The target is a DUF1579 domain-containing protein from Chlamydiota, or possibly one domain of it.

Target sequence: MSVKHPFFLCPGEWLGEGKIGFSASDEELQFYTHWNILDSGDVQLGQKNVRCTQEVEMQDAADEKMFNRFHFTEIGIQSFKILLENEQIGTVFGEGIIEKDKVAWEFRGHPHIEGFEVYTLGENGEYEFHAEYISPEGYRSIINGRIWKKQYSKKS

Starting minibinder: MRELVKEMREFAEEVRRVKFSGDAELYRRKQDAFRKQQLEYIKILEEEIEKTTDEELLADMKYVLLQILKYFFYPFII

Modelled complex:
Amino acid sequence: MSVKHPFFLCPGEWLGEGKIGFSASDEELQFYTHWNILDSGDVQLGQKNVRCTQEVEMQDAADEKMFNRFHFTEIGIQSFKILLENEQIGTVFGEGIIEKDKVAWEFRGHPHIEGFEVYTLGENGEYEFHAEYISPEGYRSIINGRIWKKQYSKKS
Amino acid sequence: MRELVKEMREFAEEVRRVKFSGDAELYRRKQDAFRKQQLEYIKILEEEIEKTTDEELLADMKYVLLQILKYFFYPFII
Repeated sequence: MSVKHPFFLCPGEWLGEGKIGFSASDEELQFYTHWNILDSGDVQLGQKNVRCTQEVEMQDAADEKMFNRFHFTEIGIQSFKILLENEQIGTVFGEGIIEKDKVAWEFRGHPHIEGFEVYTLGENGEYEFHAEYISPEGYRSIINGRIWKKQYSKKS
Repeated sequence: MRELVKEMREFAEEVRRVKFSGDAELYRRKQDAFRKQQLEYIKILEEEIEKTTDEELLADMKYVLLQILKYFFYPFII
């Protein structure tokens, strides 16, 4: 099954999983992620805007979920702007690039943390992702995982 | 040690509630306070882990540190 690249250009759901490690710890945490790509009904002709939500659930904390709201704007052939909204940090602005099999973005200017995320499309239609974040004090997180498009079974 | 994890979770919930109140200045102050507390505990735990030999206590300290680091990077876990 073919998918459109980057993954946020088509409405739908993506499921995923990954691991996060920290420079200050020899332990990792496993998490699950769920992207819901919404059709924004772009009202500006010639400009694509995409809203989506991401839920993240840590494996070791079933009663905790994080909700991110993303807004991808000014989406061109090779670049876009990105806004992340999260209840813990508020609003963060970033910029992204689009390559044949990769989409990446970075967040700069937040007083407490900055970093980047890279999603690489594989031949099976899944993305592998890698992300890194660093604080001014030098603490780092390193994230690796994968996402795949949610499949719906056919009814007989 | 597990009480520190509960305290961090409660603080994170307070930050969320303040955001929903719409008071942007209070929200920013609460975010800064939460971050300062996280950094203080990370430093303390790093030092205590280095000098702790009791296996049970060491495991507790590492668990607490991992949970604090989780909240410290929470918005960027994907």

All structures here are computed, and every change in binding is a prediction rather than a measurement.

Q: The starting design is the first reference. Its A12 hydrogen-bonds through the backbone to target Q88, and its K19 forms a salt bridge with target E85 and rests on E87. What does A12E+K19R do?

A: Computed binding holds level, so the reference stays. R19 trades the salt bridge for a hydrogen bond to the target's E87 backbone, while E12 only grazes Q88. Gains and losses may cancel.

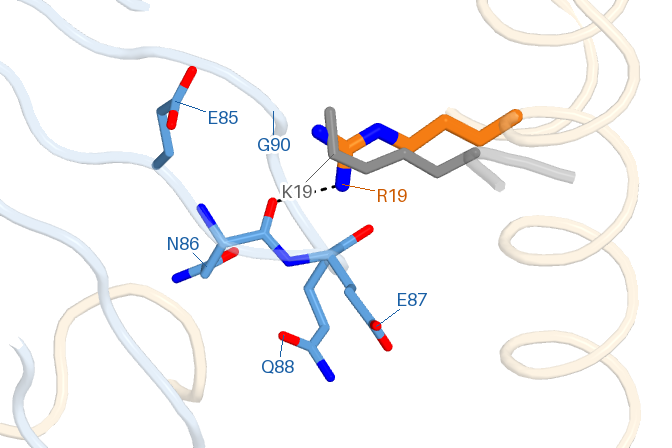
K19R near target E85, E87 and Q88, with the old side chain gray, the new one orange and the target blue. Each close-up shows one of several predicted models, with close polar atoms joined by dashes; the description keeps to bonds found in a majority of the models.

Q: Binder F20 leans on target E87, and I77, in the tail, lies against target I20, F31 and M58. How does F20Y+I77M fare?

A: The mutant is predicted to be harmless, but is not kept. Y20 hardly reaches target E87, and M77 retains only target M58. The contacts do not explain why this costs so little.

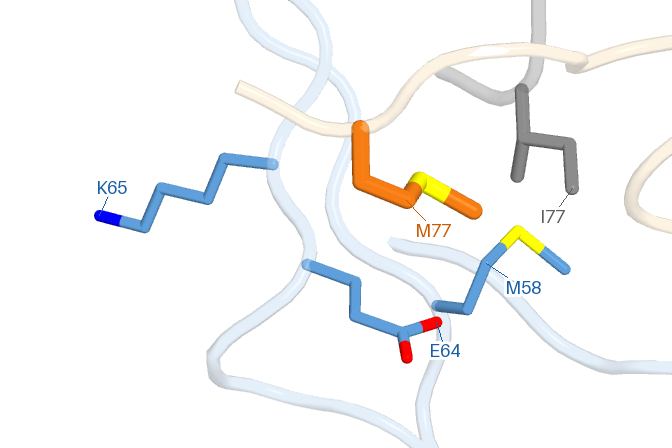
I77M near target M58, E64 and K65, with the old binder laid onto the new pose.

Q: Binder F73 nestles among target F22, I113, Y133, Y139, R140 and S141, and A12 bonds to target Q88. What about A12Q+F73Y?

A: Computed binding goes down sharply. Q12 loses its bond. Y73 hydrogen-bonds to the backbone of target Y139 and R140 but leaves Y133. Since a similar loss at position 12 was tolerated, suspicion falls on the hydroxyl added to a greasy pocket.

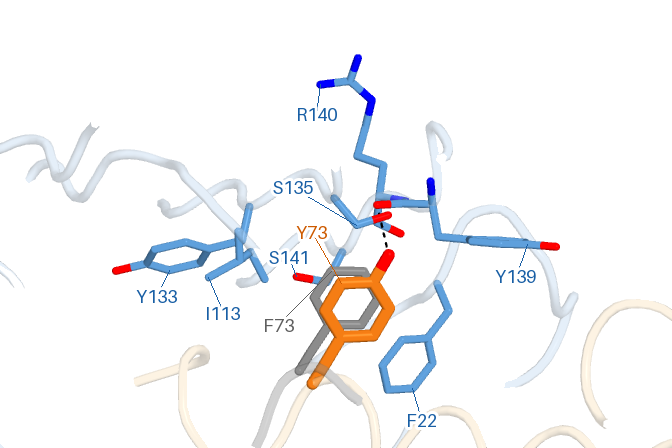
F73Y among target F22, I113, Y133, Y139 and R140.

Q: Binder E46 touches and hydrogen-bonds to target Y139. With F73 starting in the same pocket, what comes of E46F+F73Y?

A: This pair is predicted to destabilize the complex. F46 moves to target A24, and Y73 bonds to the target's R140 backbone while losing I113 and Y133. Neither mutant isolates F73Y, but both suggest that a new hydrogen bond does not repay disturbed packing here.

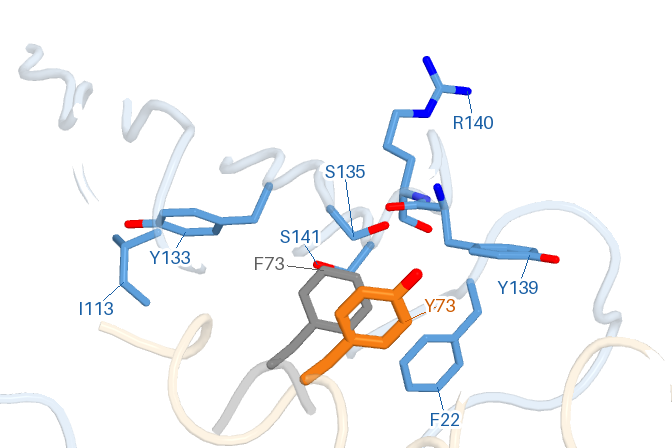
F73Y beside target I113, Y133 and R140.

Q: Binder V15 grazes target Q88, L69 touches target F22 and A24, F72 touches target S135 and Y139, and F76 sits among target L84, I89, F107, I113 and Y133. What follows from V15F+L69M+F72Y+F76L?

A: Computed binding barely moves, and the reference stands. F15 finds no lasting partner, and L76 touches only target H112 and I113. M69 adds target Y139, and Y72 hydrogen-bonds to target S135 and E137, perhaps offsetting the tail's losses.

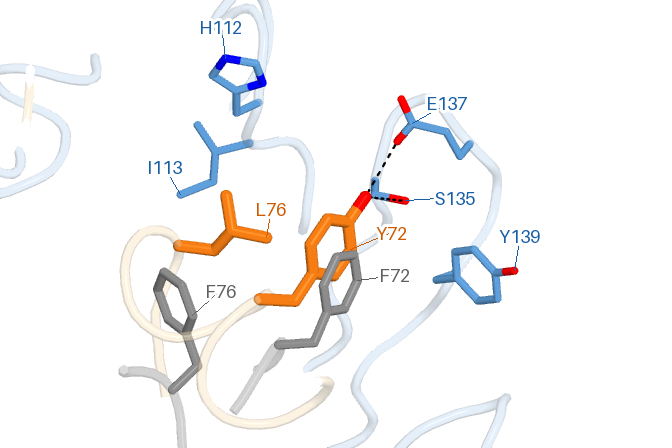
F76L and F72Y near target H112, I113, S135 and E137, with the old binder laid onto the new pose.

Q: Binder L69 still rests on target F22 and A24, and F76 in the hydrophobic patch around target F107. What does L69N+F76M bring?

A: Computed binding goes up, and this mutant becomes the reference. The pose shifts: N69 keeps target F22, M76 turns to target I20, and I77 now meets target F107 and Y133. Binder R16, K19 and F20 stop resting on target E87, and K19 bonds to target Q88. Flexible methionine may let the binder settle differently, though neither swap is tested alone.

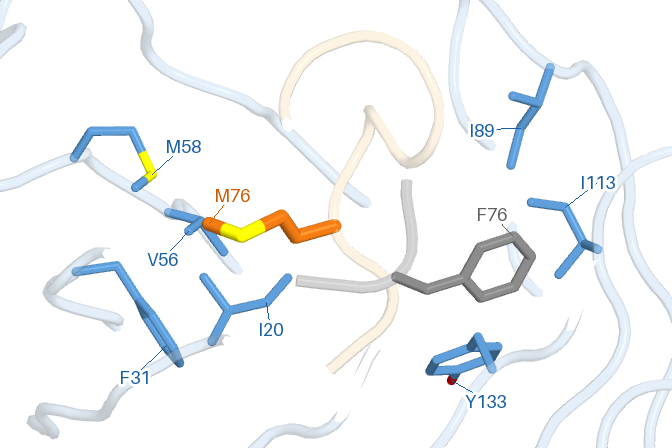
F76M among target I20, F31, I89, I113 and Y133.

Q: Binder K70 lies on target L29 and M58 and pairs with E64. F72 touches target S135, P75 touches target M66 and I89, and I78 touches target V56 and bonds through its backbone to E117. What of K70I+F72L+P75M+I78V?

A: The set is predicted to be very harmful, and no reliable pose emerges, so new contacts cannot be read. Losing a salt bridge along with the proline that restrains the tail is a plausible cause.

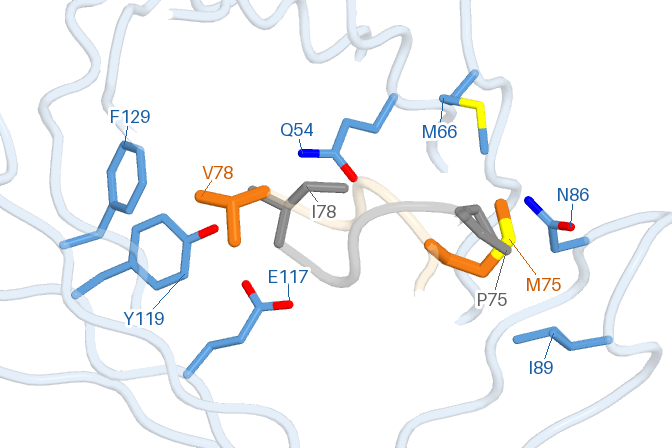
I78V and P75M with target Q54, M66, I89 and E117.

Q: Binder A24 touches target E87, L39 touches target E137 and Y139, F72 touches target S135, and I77 touches target F107 and Y133. How does A24V+L39V+F72V+I77R turn out?

A: Down goes computed binding, by a wide margin. V24 keeps its partner, but V39 loses target Y139 and V72 has no stable contact. R77 forms a salt bridge with target E117 and bonds to Q54 and N68. Burying a charge may cost more than those bonds return, and the smaller valines may add to the loss.

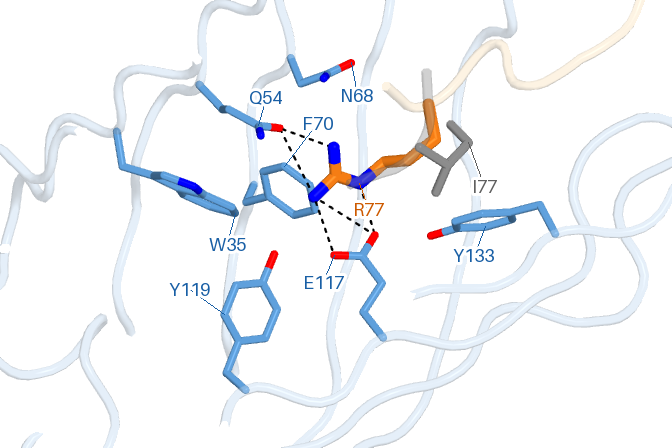
I77R among target Q54, N68, F70, E117 and Y133.

Q: Binder R28 bonds to the backbone of target E87 and lies on Q88, while K43 just brushes target Y139. What happens with R28E+K43E?

A: The charge reversals are predicted to be harmful. E28 lets go of the target, and E43 remains marginal. Glutamate cannot donate arginine's hydrogen bond, and target E87 probably repels it.

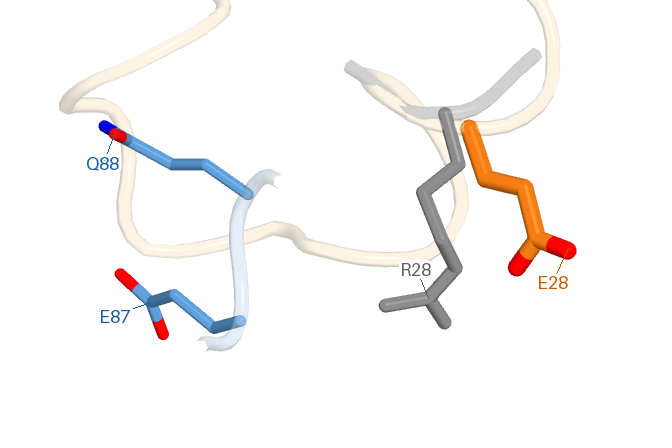
R28E beside target E87 and Q88.

Q: Binder F20 now rests on target E64 and M66, and E46 touches target A24 and bonds to Y139. What is the effect of F20W+E46Y?

A: Computed binding goes down. W20 bonds to target E64 but trades M66 for K65, and Y46 bonds to the target's S23 backbone instead of Y139. Binder L65 and Y71 lose packing, so the larger rings may nudge their neighbours away.

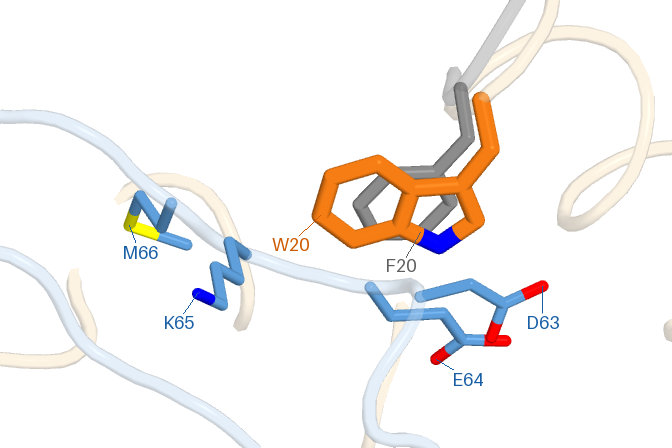
F20W near target D63, E64, K65 and M66.

Q: Binder K19 lies on and bonds to target Q88, and K70 crosses target L29 and M58 to pair with E64. Where does K19L+K70Y lead?

A: Predicted stability is about the same, and the reference stays. L19 keeps only the backbone bond. Y70 still covers target L29 and M58 and hydrogen-bonds to E64, so a nonpolar body with a polar tip seems to serve as lysine does.

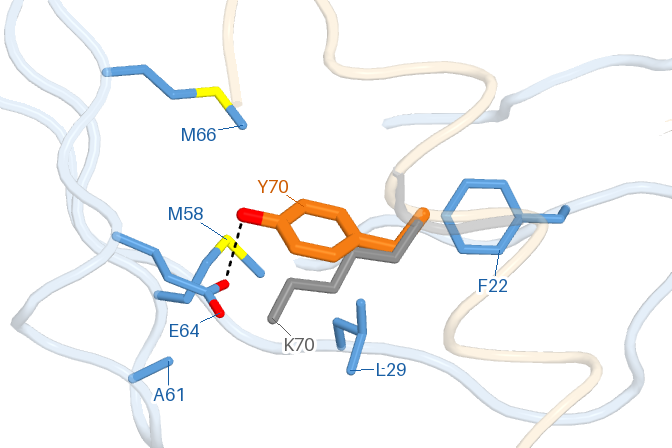
K70Y beside target L29, M58 and E64.

Q: Binder Y27 rests on target Q88, D32 grazes target H112, I77 touches target F107 and Y133, and I78 meets target V56 and E117. What does Y27F+D32Q+I77V+I78L change?

A: These swaps are predicted to be harmless, and are not carried forward. F27 keeps its partner and Q32 drifts free. V77 adds target L84, while L78 reaches target F31 and I143 and moves its backbone bond to Q54. The tail's site apparently accepts several aliphatic shapes.

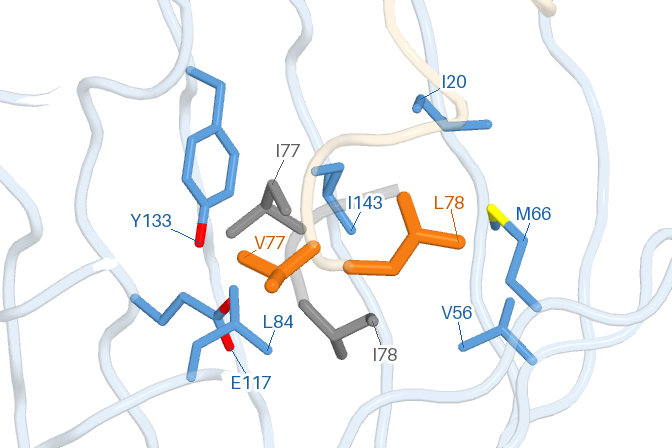
I78L and I77V among target V56, L84, Y133 and I143.

Q: Binder Q31 skims target Q88 and H112, and R35 lies on and bonds to that histidine. What about Q31L+R35T?

A: The model predicts a less stable complex. Both new residues touch target H112, and binder D32 now bonds to it, while Y74 loses target M66. Short threonine may cover the histidine ring less well than arginine.

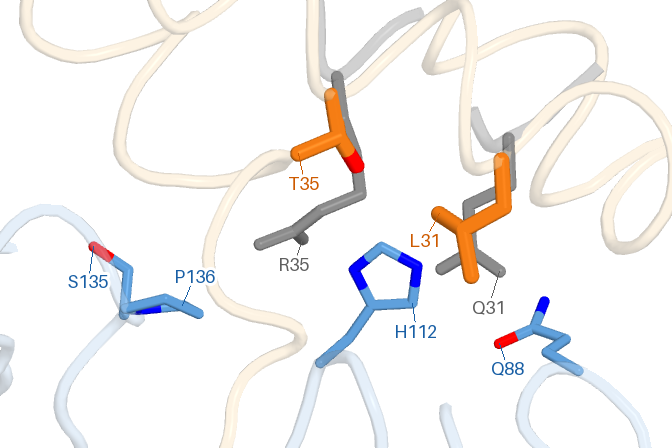
R35T and Q31L near target Q88 and H112.

Q: Binder R16 forms salt bridges with target D63 and E64, and K62 with target D26. Y27 rests on target Q88, and E46 bonds to target Y139. How does R16H+Y27S+E46L+K62H do?

A: Computed binding goes down steeply. H16 keeps a hydrogen bond to target E64, but the salt bridges vanish. S27 and H62 scarcely reach the target, and L46 packs without bonding. Histidine, shorter and mostly neutral, is probably a poor partner for these acidic loops.

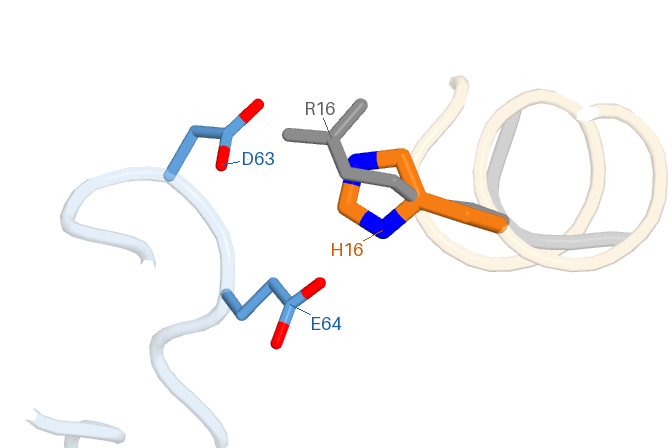
R16H beside target D63 and E64.

Q: Binder R35 bonds to target H112, F72 touches target S135, Y74 lies on target M58 and M66, and I78 meets target V56 and E117. What results from R35F+F72Y+Y74Q+I78S?

A: The mutant is predicted to stabilize the complex and becomes the reference. F35 and Y72 both lie against target H112, with Y72 bonding to its backbone. Q74 bonds to target E64, and S78 bonds to target Q54 and E117 and touches F129. Binder F73 gains target I113 and Y133. Small polar serine plausibly suits the polar residues at the tail's end, but the swaps share the credit.

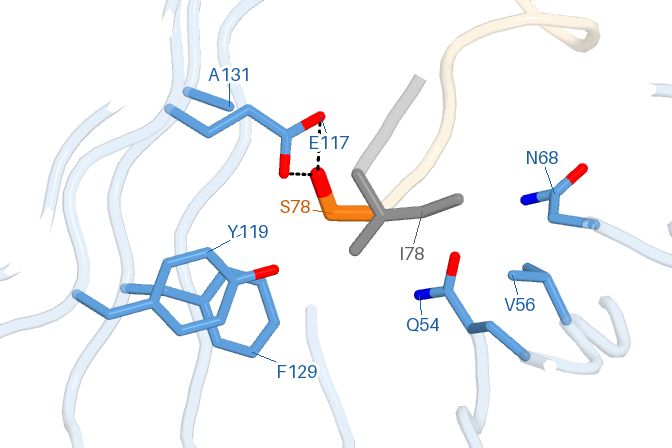
I78S among target Q54, E117 and F129.

Q: Binder F20 touches target E64, F35 touches target H112, E46 bonds to target Y139, and F73 fills the pocket between target F22, I113 and Y133. What does F20I+F35L+E46D+F73G do?

A: It is predicted to destabilize the complex severely, with no trustworthy pose. Glycine would empty the pocket and loosen the helix, making F73G the likeliest cause, though not a proven one.

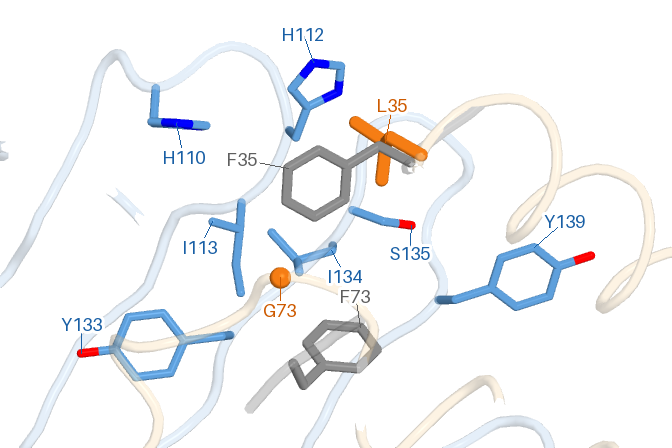
F73G and F35L near target H112, I113, Y133 and Y139, with the mutant laid onto the earlier design's pose.

Q: Binder F20 rests on target E64, while Y72 touches target H112 and S135 and bonds to the H112 backbone. What about F20L+Y72F?

A: A large drop in computed binding follows. L20 keeps its partner, but F72, lacking the hydroxyl, loses the bond and slides to target I113. Binder F73 loses target I113 and I134, perhaps displaced by its neighbour.

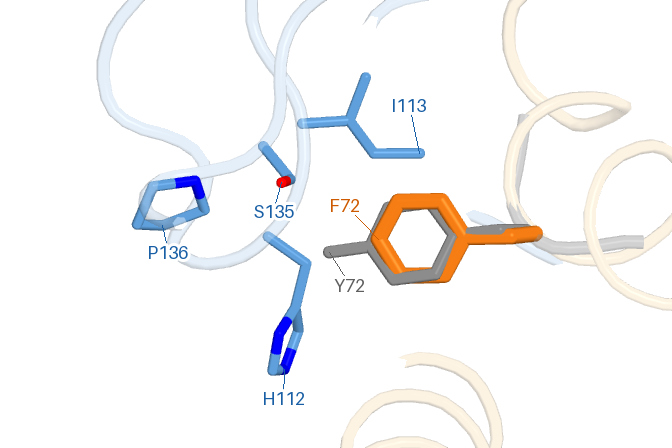
Y72F near target H112, I113 and S135.

Q: Binder Y27 lies on target Q88, and I42 on target Y139. How does Y27H+I42M compare?

A: Computed binding is essentially unchanged, and the reference holds. Both keep their partners, and H27 adds a bond to the target's E87 backbone. Binder Q74 loses its bond to target E64, which may cancel that gain.

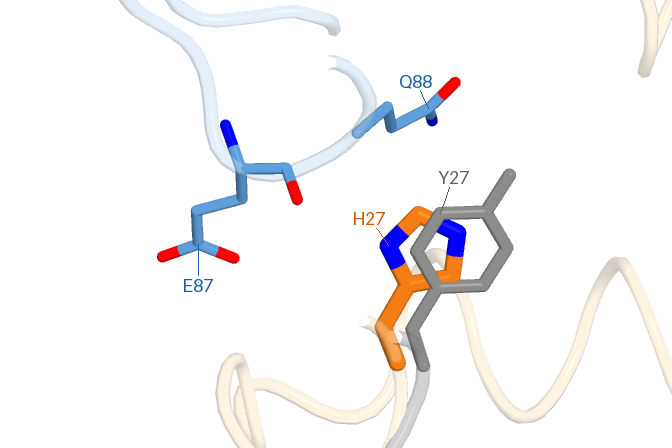
Y27H beside target E87 and Q88.

Q: Binder E46 touches target A24 and bonds to Y139, and Y72 bonds to the backbone of target H112. What comes of E46Q+Y72F?

A: The pair is predicted to be harmful. Both hydrogen bonds disappear, F72 again moves to target I113, and F73 again loses target I113 and I134. The repeat suggests that the hydroxyl keeps the rings in place in this reference, although Y72F is never tested alone.

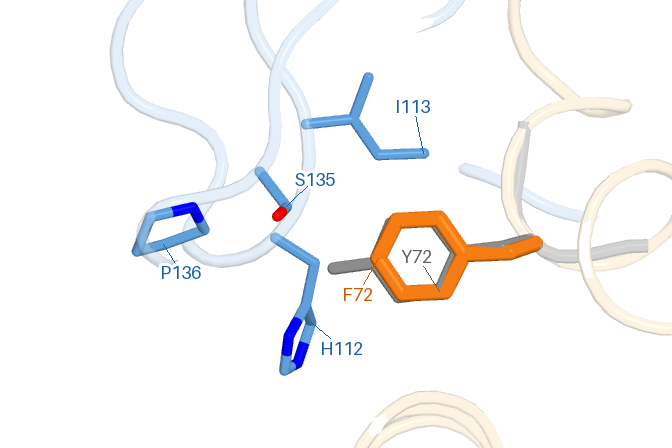
Y72F beside target H112, I113, S135 and P136.

The best design carries L69N+F76M and R35F+F72Y+Y74Q+I78S. Its modelled interface is confident, and its predicted binding is far above the start's.

Final minibinder: MRELVKEMREFAEEVRRVKFSGDAELYRRKQDAFFKQQLEYIKILEEEIEKTTDEELLADMKYVLLQINKYYFQPMIS

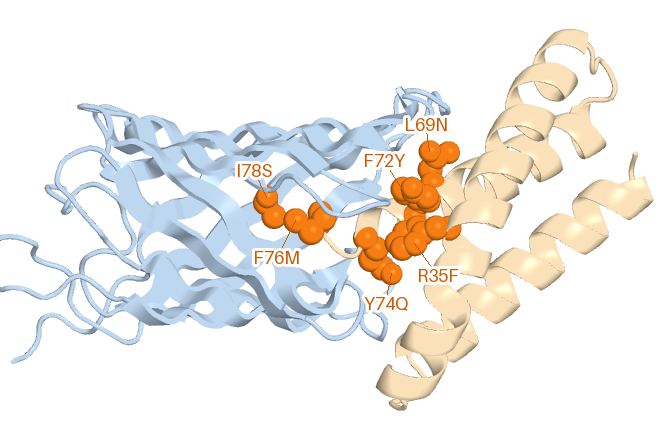
The final complex, with the target pale blue, the binder pale orange and the side chains changed from the start as orange spheres.

The predictions favor a nonpolar core edged with polar contacts. Binder position 73 wants phenylalanine among target F22, I113, Y133 and Y139. After P75, the tail wants hydrophobic side chains: M76 ends up against target L84, I89 and F107, and I77 against target I20, F31, V56 and M58. S78 suits target Q54 and E117, while F35 and Y72 flank target H112.

Around the edge, the models favor positive R16 and K62 facing the target's acidic loops, a long polar-tipped residue at 70 reaching target E64, and E46 bonding to target Y139. On the evidence of combined swaps, avoid tyrosine or glycine at 73, arginine at 77, glutamate at 28, and removing the hydroxyl of Y72 once it holds target H112.